An acidic protein surface poses a particular problem: its carboxylates are well solvated, and a binder that covers them must replace the water it displaces with polar partners. This site on an Lsr2 dimerization domain-containing protein combines an acidic helix, a polar loop and a little hydrophobic surface on a neighboring strand. The binder is an antibody Fv. All structures and binding effects here are predictions, and none of these antibodies has been made or assayed.

Target sequence: MAQKVQTILVSDLTGNELGADGRTVTFGFLGVDYEIDLSQTEADEFADTIQKYVNAARRIGGRRRAGSGGSAPRDPSHTKAIKSWLDDQGIDYPKRGRLPQDLIDQWETAHKA

Starting antibody: VH: EVQLQQSGPELVKPGASVKMSCKASGYTSTRHNIHWVKQKPGQGLEWIGYINPAFGYIKYNEKFKGKATLTSDKSSSTAYMELSSLASEDSAVYYCARENRQGLLEYWGQGTLVTVSA VL: NIMMTQSPSSLAVSAGEKVTMSCKSSQSVKSPFFKIDYLAWYQQKPGQSPKLLIYWASTRASGVPDRFTGSGSGTDFTLTISSVQAEDLAVYYCHQNRISTTFGGGTKLEIK

Co-folded model of the target and the binder:
Amino acid sequence: MAQKVQTILVSDLTGNELGADGRTVTFGFLGVDYEIDLSQTEADEFADTIQKYVNAARRIGGRRRAGSGGSAPRDPSHTKAIKSWLDDQGIDYPKRGRLPQDLIDQWETAHKA
Amino acid sequence: EVQLQQSGPELVKPGASVKMSCKASGYTSTRHNIHWVKQKPGQGLEWIGYINPAFGYIKYNEKFKGKATLTSDKSSSTAYMELSSLASEDSAVYYCARENRQGLLEYWGQGTLVTVSA
Amino acid sequence: NIMMTQSPSSLAVSAGEKVTMSCKSSQSVKSPFFKIDYLAWYQQKPGQSPKLLIYWASTRASGVPDRFTGSGSGTDFTLTISSVQAEDLAVYYCHQNRISTTFGGGTKLEIK
């Protein structure tokens, strides 16, 4: 006997239960990637709201970069290398917890092959 | 089956307020938009706004801001509308309606008649 | 806001005749992203609450007879009843939910 699991989307904006018109919309803002569940009409309203900025913006190569939650895998030796380089540069960073993505981005830019 | 039961008719004086209710029953969740629609006698339908009981999110027709106040009680599956500063032009039948999953007004209450006596 | 204009305001026909009524919006009700028209038709029989007939311009709601046909796109829409029945006596409203929500003024259908 097979089991069937059915997921029903709920609007993150209103709490409205969504049917076939539910959409997960992804976007980036200030270097952080987000996703939001919206109805079709809510997605259209969101698109209307941001369209002037999309029209004026430069599209960057490839795709937009992953946000803090979708950052590169956490390798302890990789993190140690980044912290060592930051120390060499005299750049302050949190000694506990996750490195800020902007500091990781600085390291990646400096170490591009 | 989804049913929307509205409160009974109201006879009110000019300048007063009235609060009417719309109770959902059947197999419904509290996560559906509830709309309110005005119909003056012999006239068409006019949208007032909606509320979603899940987060209390409200959207009004600008014409009805200050006139109508939408609230809800999630535990009783009931939406409310209060009309303030009643005048003769507020005499109408007021419907509540719930969206289906395509965002259309599939389920309607029976209407609440409001009569503002001069 | 999007204004919705219906015509004619009323008409009378004999049972079995074809009826066409018009709905025009002041601006497009089509999603630029999803390409659907946010246009619906509601039927209100005397003494009753409105009933959803057609949504997305041309999709019949569940249980609606196929004599009811919606057509059009963008700003110009038509409801057609191919062979009018006595029970079709009602006021028919168009409705948009692309930007906020707006009903048309209605078309009253009478059966001679």

Numbering is sequential along each chain, without an antibody numbering scheme. Antibody residues are marked heavy or light, and unmarked residues belong to the target. Initially, heavy CDR-H1 and CDR-H2 cover the loop from V10 to E17, CDR-H3 reaches E17 and G19, and the light chain meets the helix around D44. Each mutant is compared with the parent sequence, the best design up to that point.

## Light Y38R

The substitution light Y38R, in CDR-L1, is predicted to be beneficial. The tyrosine lies against T41 and hydrogen-bonds to D44, whereas arginine forms a salt bridge with D21 and hydrogen bonds to Q40 and T41. Its length and positive charge probably help by linking the acidic loop to the helix. Elsewhere, heavy E99 gains a hydrogen bond to N16, the light N97 backbone bonds to T41, and light I99 meets D44. This mutant becomes the parent sequence.

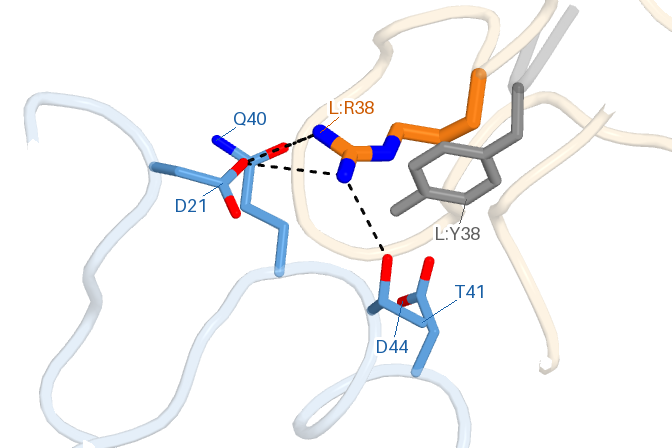
Light Y38R beside D21, Q40, T41 and D44, with the old side chain gray, the new one orange and target residues blue. In every panel, a dashed line is a polar contact in that particular model; the text counts only contacts that most of the models share.

## Light R98L

With light R98L in CDR-L3, predicted affinity is far lower. The arginine rests against D44, while the leucine mutant has no reliably modelled binding position. Replacing a cation with a hydrocarbon beside a carboxylate plausibly removes electrostatic support, and the arginine stays.

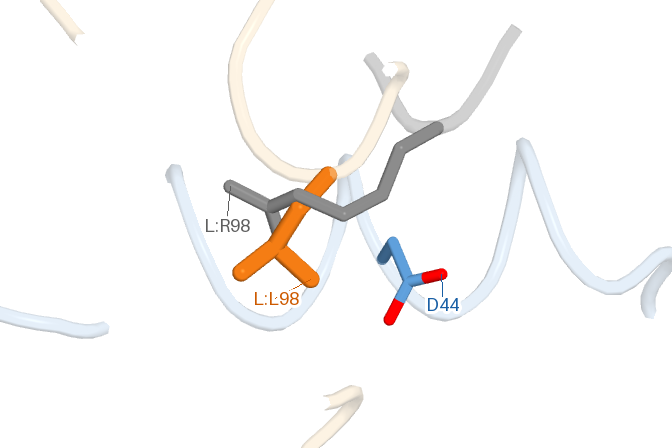
Light R98L with target D44.

## Heavy R31K/E99H

Heavy R31K/E99H, spanning CDR-H1 and CDR-H3, is computed to be strongly unfavorable. In the parent sequence, heavy R31 pairs backbone to backbone with E17, and heavy E99 hydrogen-bonds to N16. The mutant complex is too uncertain to show what becomes of these bonds, and neither substitution can be blamed individually. The pair is dropped.

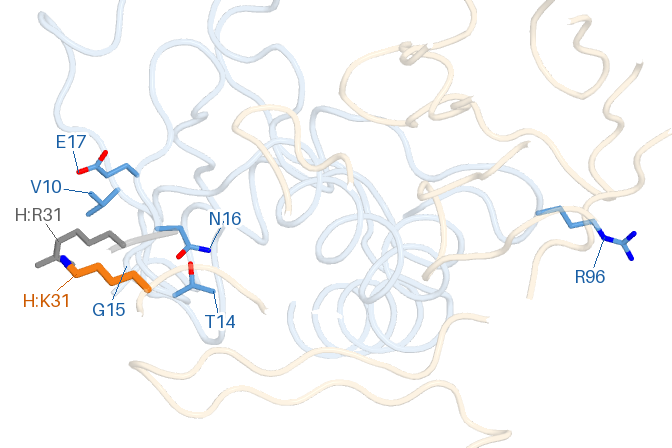
Heavy R31K near target V10 and the loop from T14 to E17.

## Heavy N52H/light F34N

Combining heavy N52H in CDR-H2 with light F34N in CDR-L1 is predicted to be deleterious. Histidine trades the asparagine's hydrogen bond to N16 for one to the G15 backbone, while heavy A54 loses G15 and heavy F55 loses L13 and T14. The larger ring may displace its neighbors. Light N34 hydrogen-bonds to Q40 in place of aromatic packing on R23, Q40 and A43, and light F33 gains contact with R23 and V25. The parent sequence is unchanged.

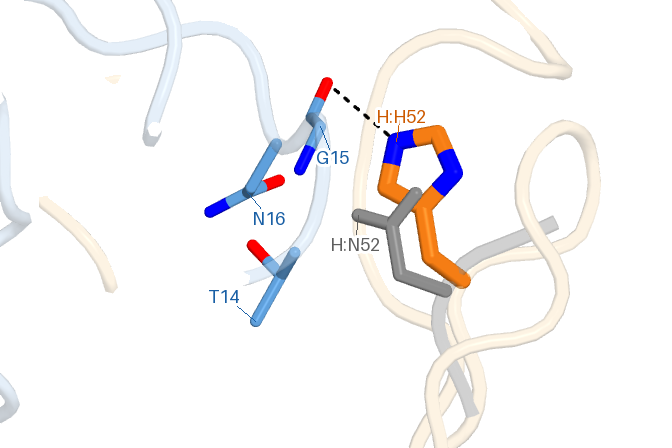
Heavy N52H with target T14, G15 and N16.

## Heavy E99H/light F34N

For heavy E99H/light F34N, predicted affinity is higher. Heavy H99 keeps the hydrogen bond to N16 and adds packing against it, while light N34 only grazes R23 and Q40. Heavy R101 gains main-chain hydrogen bonds with A20 and D21, and light S31 bonds to Q40, although heavy N52 releases N16 and heavy A54 releases G15.

Removing a negative charge near an acidic loop may help. However, each substitution has already appeared in an unfavorable pair, so the result seems to depend on the partner, and neither earns sole credit. Both enter the parent sequence.

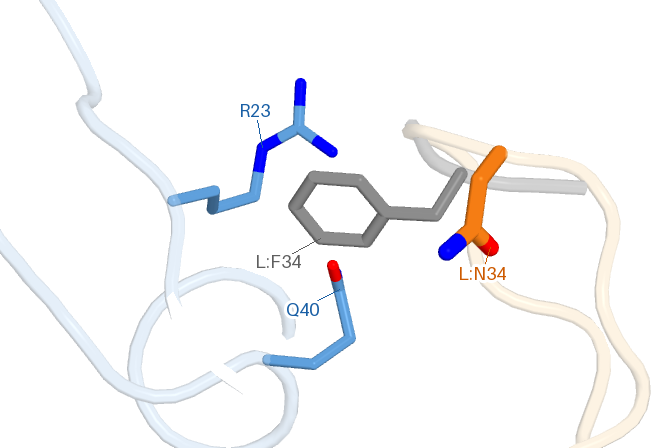
Light F34N near target R23 and Q40, with the old binder superimposed on the new pose.

## Light P32V

Light P32V, in CDR-L1, is computed to be favorable. Proline makes only glancing contact with D44 and A47, whereas the valine backbone hydrogen-bonds to D44. Proline has no amide hydrogen, so its replacement supplies a donor for the carboxylate, a likely source of the gain. Light R98 also forms a salt bridge with D44. The valine is carried forward.

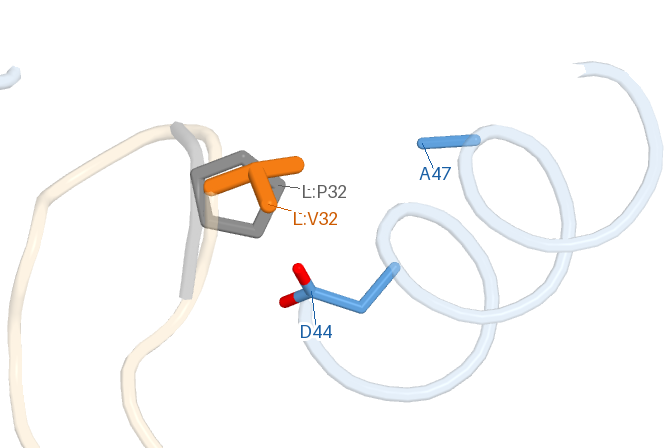
Light P32V beside target D44 and A47.

## Light S31Y/I99S

Light S31Y/I99S, in CDR-L1 and CDR-L3, is predicted to be severely deleterious. Light S31 hydrogen-bonds to D44, and light I99 lies along D44, E45 and D48; no dependable complex emerges for the mutant. Tyrosine may crowd a small polar site, and serine may give up packing along the helix, but the effects cannot be separated. Neither is retained.

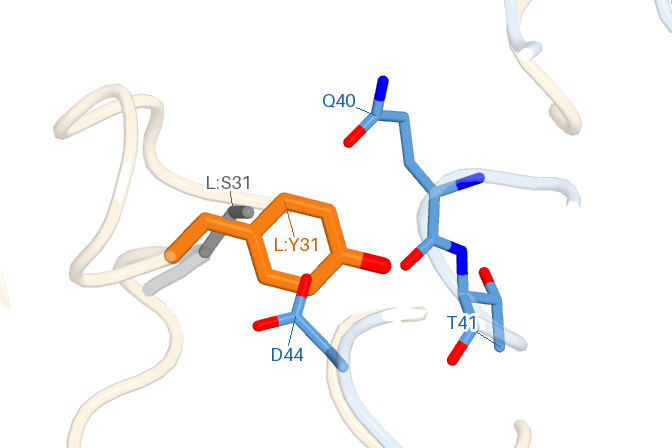
Light S31Y near target Q40, T41 and D44, with the mutant superimposed on the earlier pose.

## Heavy Y57L

Heavy Y57L, in CDR-H2, lowers predicted affinity. Tyrosine covers L13 and T14, but leucine reaches only T14, and heavy N52 loses its packing against G15. The broad ring appears to span this loop better than a shorter, branched side chain. Tyrosine is kept.

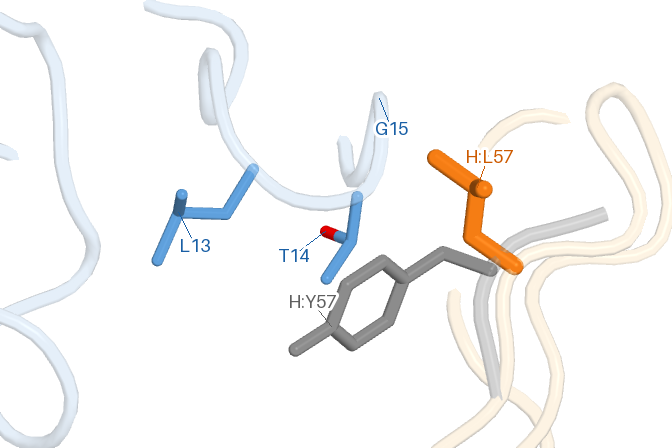
Heavy Y57L with target L13, T14 and G15.

## Light F33P

The CDR-L1 substitution light F33P is computed to be highly unfavorable. In the parent sequence, the phenyl ring bridges strand residues R23 and V25 and helix residues A43, D44 and A47. The mutant cannot be placed with confidence and is discarded. Proline probably covers too little of this patch and may also distort the loop that grips D44.

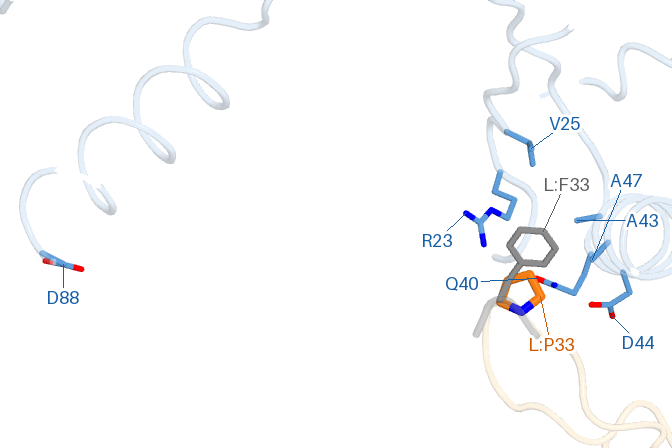
Light F33P among target residues including R23, V25, A43, D44 and A47.

## Heavy Y57L/light V32I

With heavy Y57L/light V32I, predicted affinity is much lower. Heavy L57 again loses L13, and heavy N52 again loses its packing on G15, while light I32 preserves the backbone hydrogen bond to D44. The penalty exceeds that of heavy Y57L alone, suggesting an added cost from isoleucine in this combination, although the contacts do not explain it. The parent sequence stands.

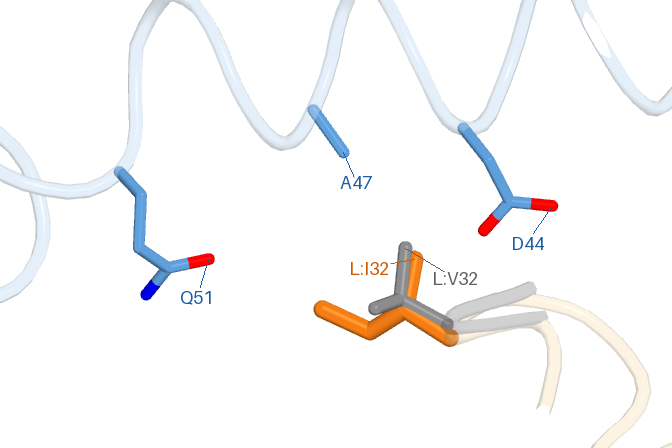
Light V32I near target D44, A47 and Q51, with the old binder overlaid on the new pose.

## Heavy R31H

Heavy R31H, in CDR-H1, is predicted to be neutral. Histidine retains the main-chain pairing with E17, packs against V10 and E17, and hydrogen-bonds to the G15 backbone. Other heavy-chain contacts appear, including a bond from heavy S29 to E17, but light R98 loses its salt bridge with D44. The gains and the loss may offset each other, and arginine remains.

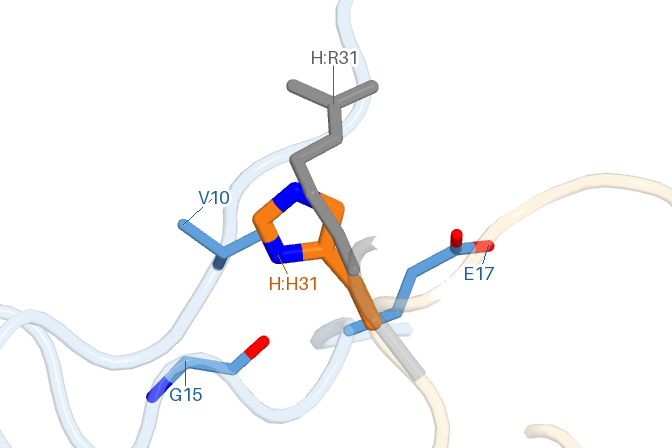
Heavy R31H with target V10, G15 and E17.

## Light F33L

Light F33L is computed to be unfavorable. Leucine still touches R23 and A43 but gives up V25, D44 and A47. The penalty is milder than with proline, yet hydrophobicity alone seems insufficient: the patch apparently calls for the breadth of a ring. Phenylalanine stays.

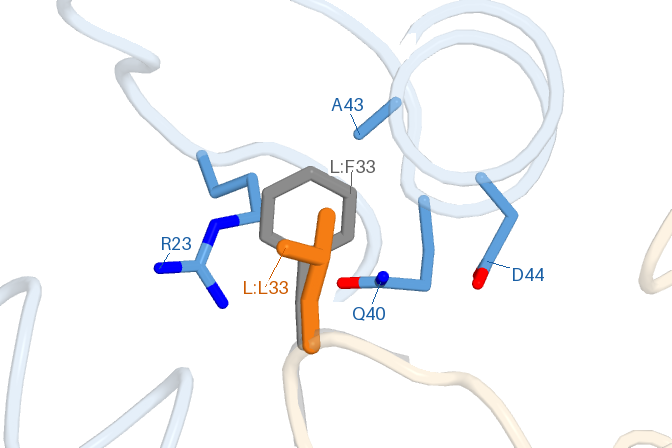
Light F33L near target R23, Q40, A43 and D44, with the old binder overlaid on the new pose.

## Light R98K

Light R98K leaves predicted affinity essentially unchanged. Lysine still lies against D44, though without the salt bridge, and heavy S29 gains a hydrogen bond to E17. Set beside the leucine mutant, this suggests that a long cationic side chain matters more than one exact ion pair. The parent sequence keeps arginine.

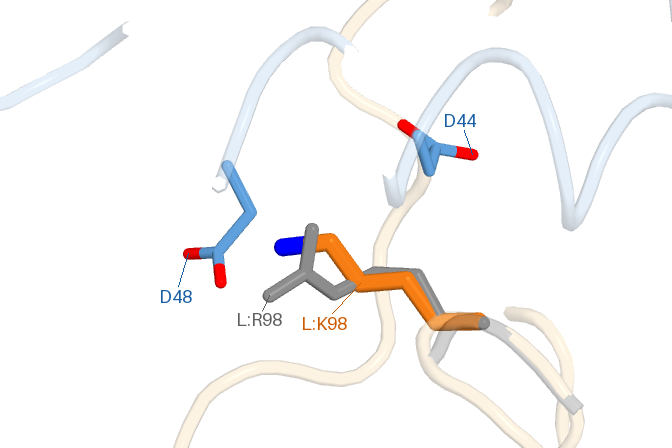
Light R98K beside target D44 and D48.

## Heavy F55Y

The CDR-H2 substitution heavy F55Y is computed to be neutral. Either ring rests on T14 and G15, and the added hydroxyl finds no hydrogen-bonding partner on the target. The bond from heavy S29 to E17 appears again without evident benefit. The substitution is not adopted.

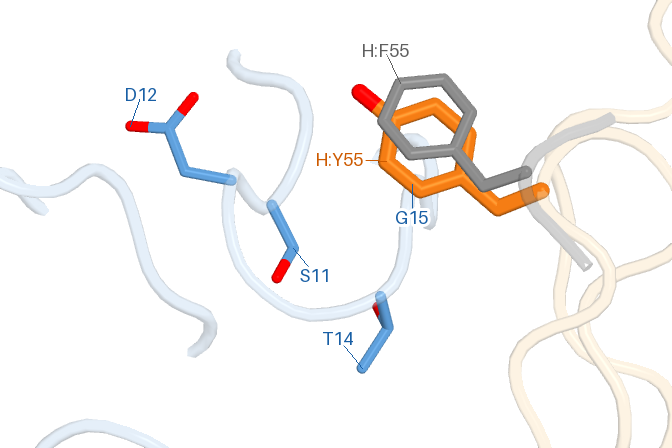
Heavy F55Y with target S11, D12, T14 and G15.

## Heavy F55I

For heavy F55I, predicted affinity is about the same. Isoleucine maintains the packing on T14 and G15, while heavy S29 and heavy R31 add contact with E17. This position appears to accept aromatic and aliphatic bulk alike, in contrast to nearby heavy Y57. Phenylalanine is retained.

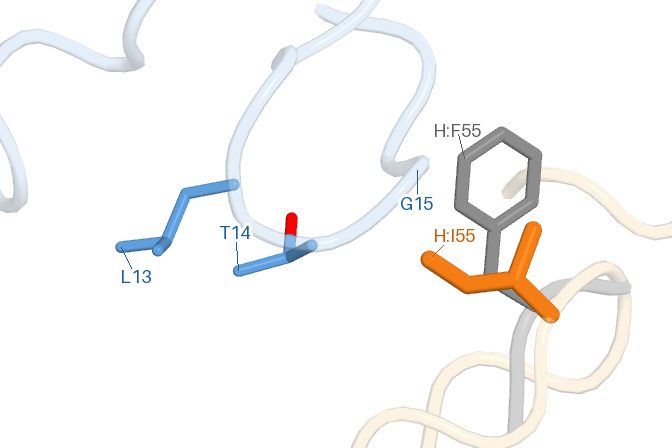
Heavy F55I near target L13, T14 and G15, with the old binder superimposed on the new pose.

## Heavy H32T

Heavy H32T, in CDR-H1, is predicted to be neutral. Histidine packs against E17, whereas the smaller threonine merely brushes N16 and E17. That packing therefore seems to contribute little. The parent sequence is unaltered.

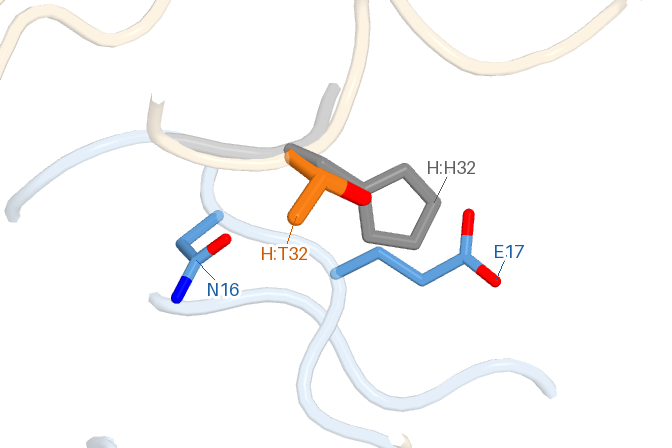
Heavy H32T beside target N16 and E17.

## Light F33A/S100F

Light F33A/S100F, in CDR-L1 and CDR-L3, is predicted to be strongly deleterious. Alanine removes the ring spanning strand and helix, and phenylalanine adds bulk where the light S100 backbone bonds to E45. The mutant yields no trustworthy pose and is set aside. A cost from losing the ring would fit the other light F33 mutants, but crowding in CDR-L3 may also contribute.

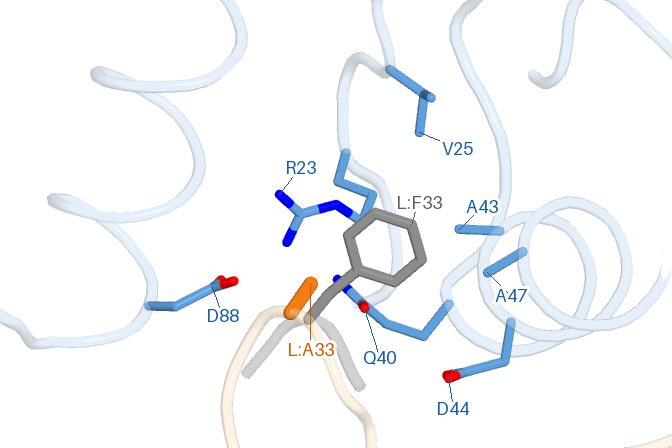
Light F33A near target R23, V25, A43, D44 and A47, with the mutant overlaid on the earlier pose.

## The resulting design

The best design carries heavy E99H and light P32V/F34N/Y38R. Its predicted affinity is far higher than that of the starting antibody, and its interface is modelled with confidence.

Final antibody: VH: EVQLQQSGPELVKPGASVKMSCKASGYTSTRHNIHWVKQKPGQGLEWIGYINPAFGYIKYNEKFKGKATLTSDKSSSTAYMELSSLASEDSAVYYCARHNRQGLLEYWGQGTLVTVSA VL: NIMMTQSPSSLAVSAGEKVTMSCKSSQSVKSVFNKIDRLAWYQQKPGQSPKLLIYWASTRASGVPDRFTGSGSGTDFTLTISSVQAEDLAVYYCHQNRISTTFGGGTKLEIK

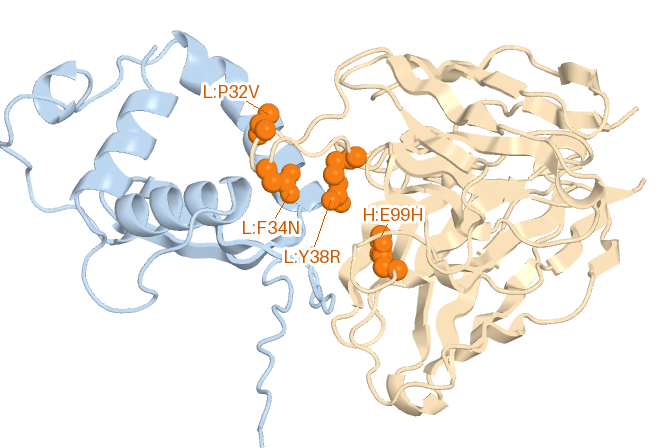
The whole final complex, with the target pale blue, the binder pale orange and side chains that differ from the start as orange spheres.

The predictions favor a binder that meets the target's carboxylates with cations and hydrogen-bond donors. Light R38 pairs with D21, heavy K59 pairs with E45, and light position 98 accepts arginine or lysine beside D44. That aspartate also takes hydrogen bonds from the small light S31 and the backbone of light V32. Aromatic rings are preferred at light 33, between strand and helix, and at heavy 57, over L13 and T14.

Along the target loop, heavy R31 and heavy R101 contribute main-chain hydrogen bonds, and heavy positions 31, 32 and 55 tolerate the single substitutions examined. Heavy H99 and light N34 are supported only as a pair.

The predictions argue against proline at light 32 or 33, leucine in place of either preferred ring, and a hydrophobic replacement for the cation at light 98. Added bulk at light 31, light 100 or heavy 52, isoleucine at light 32, lysine at heavy 31 and a smaller residue at light 99 also warrant caution, although that evidence comes only from double mutants.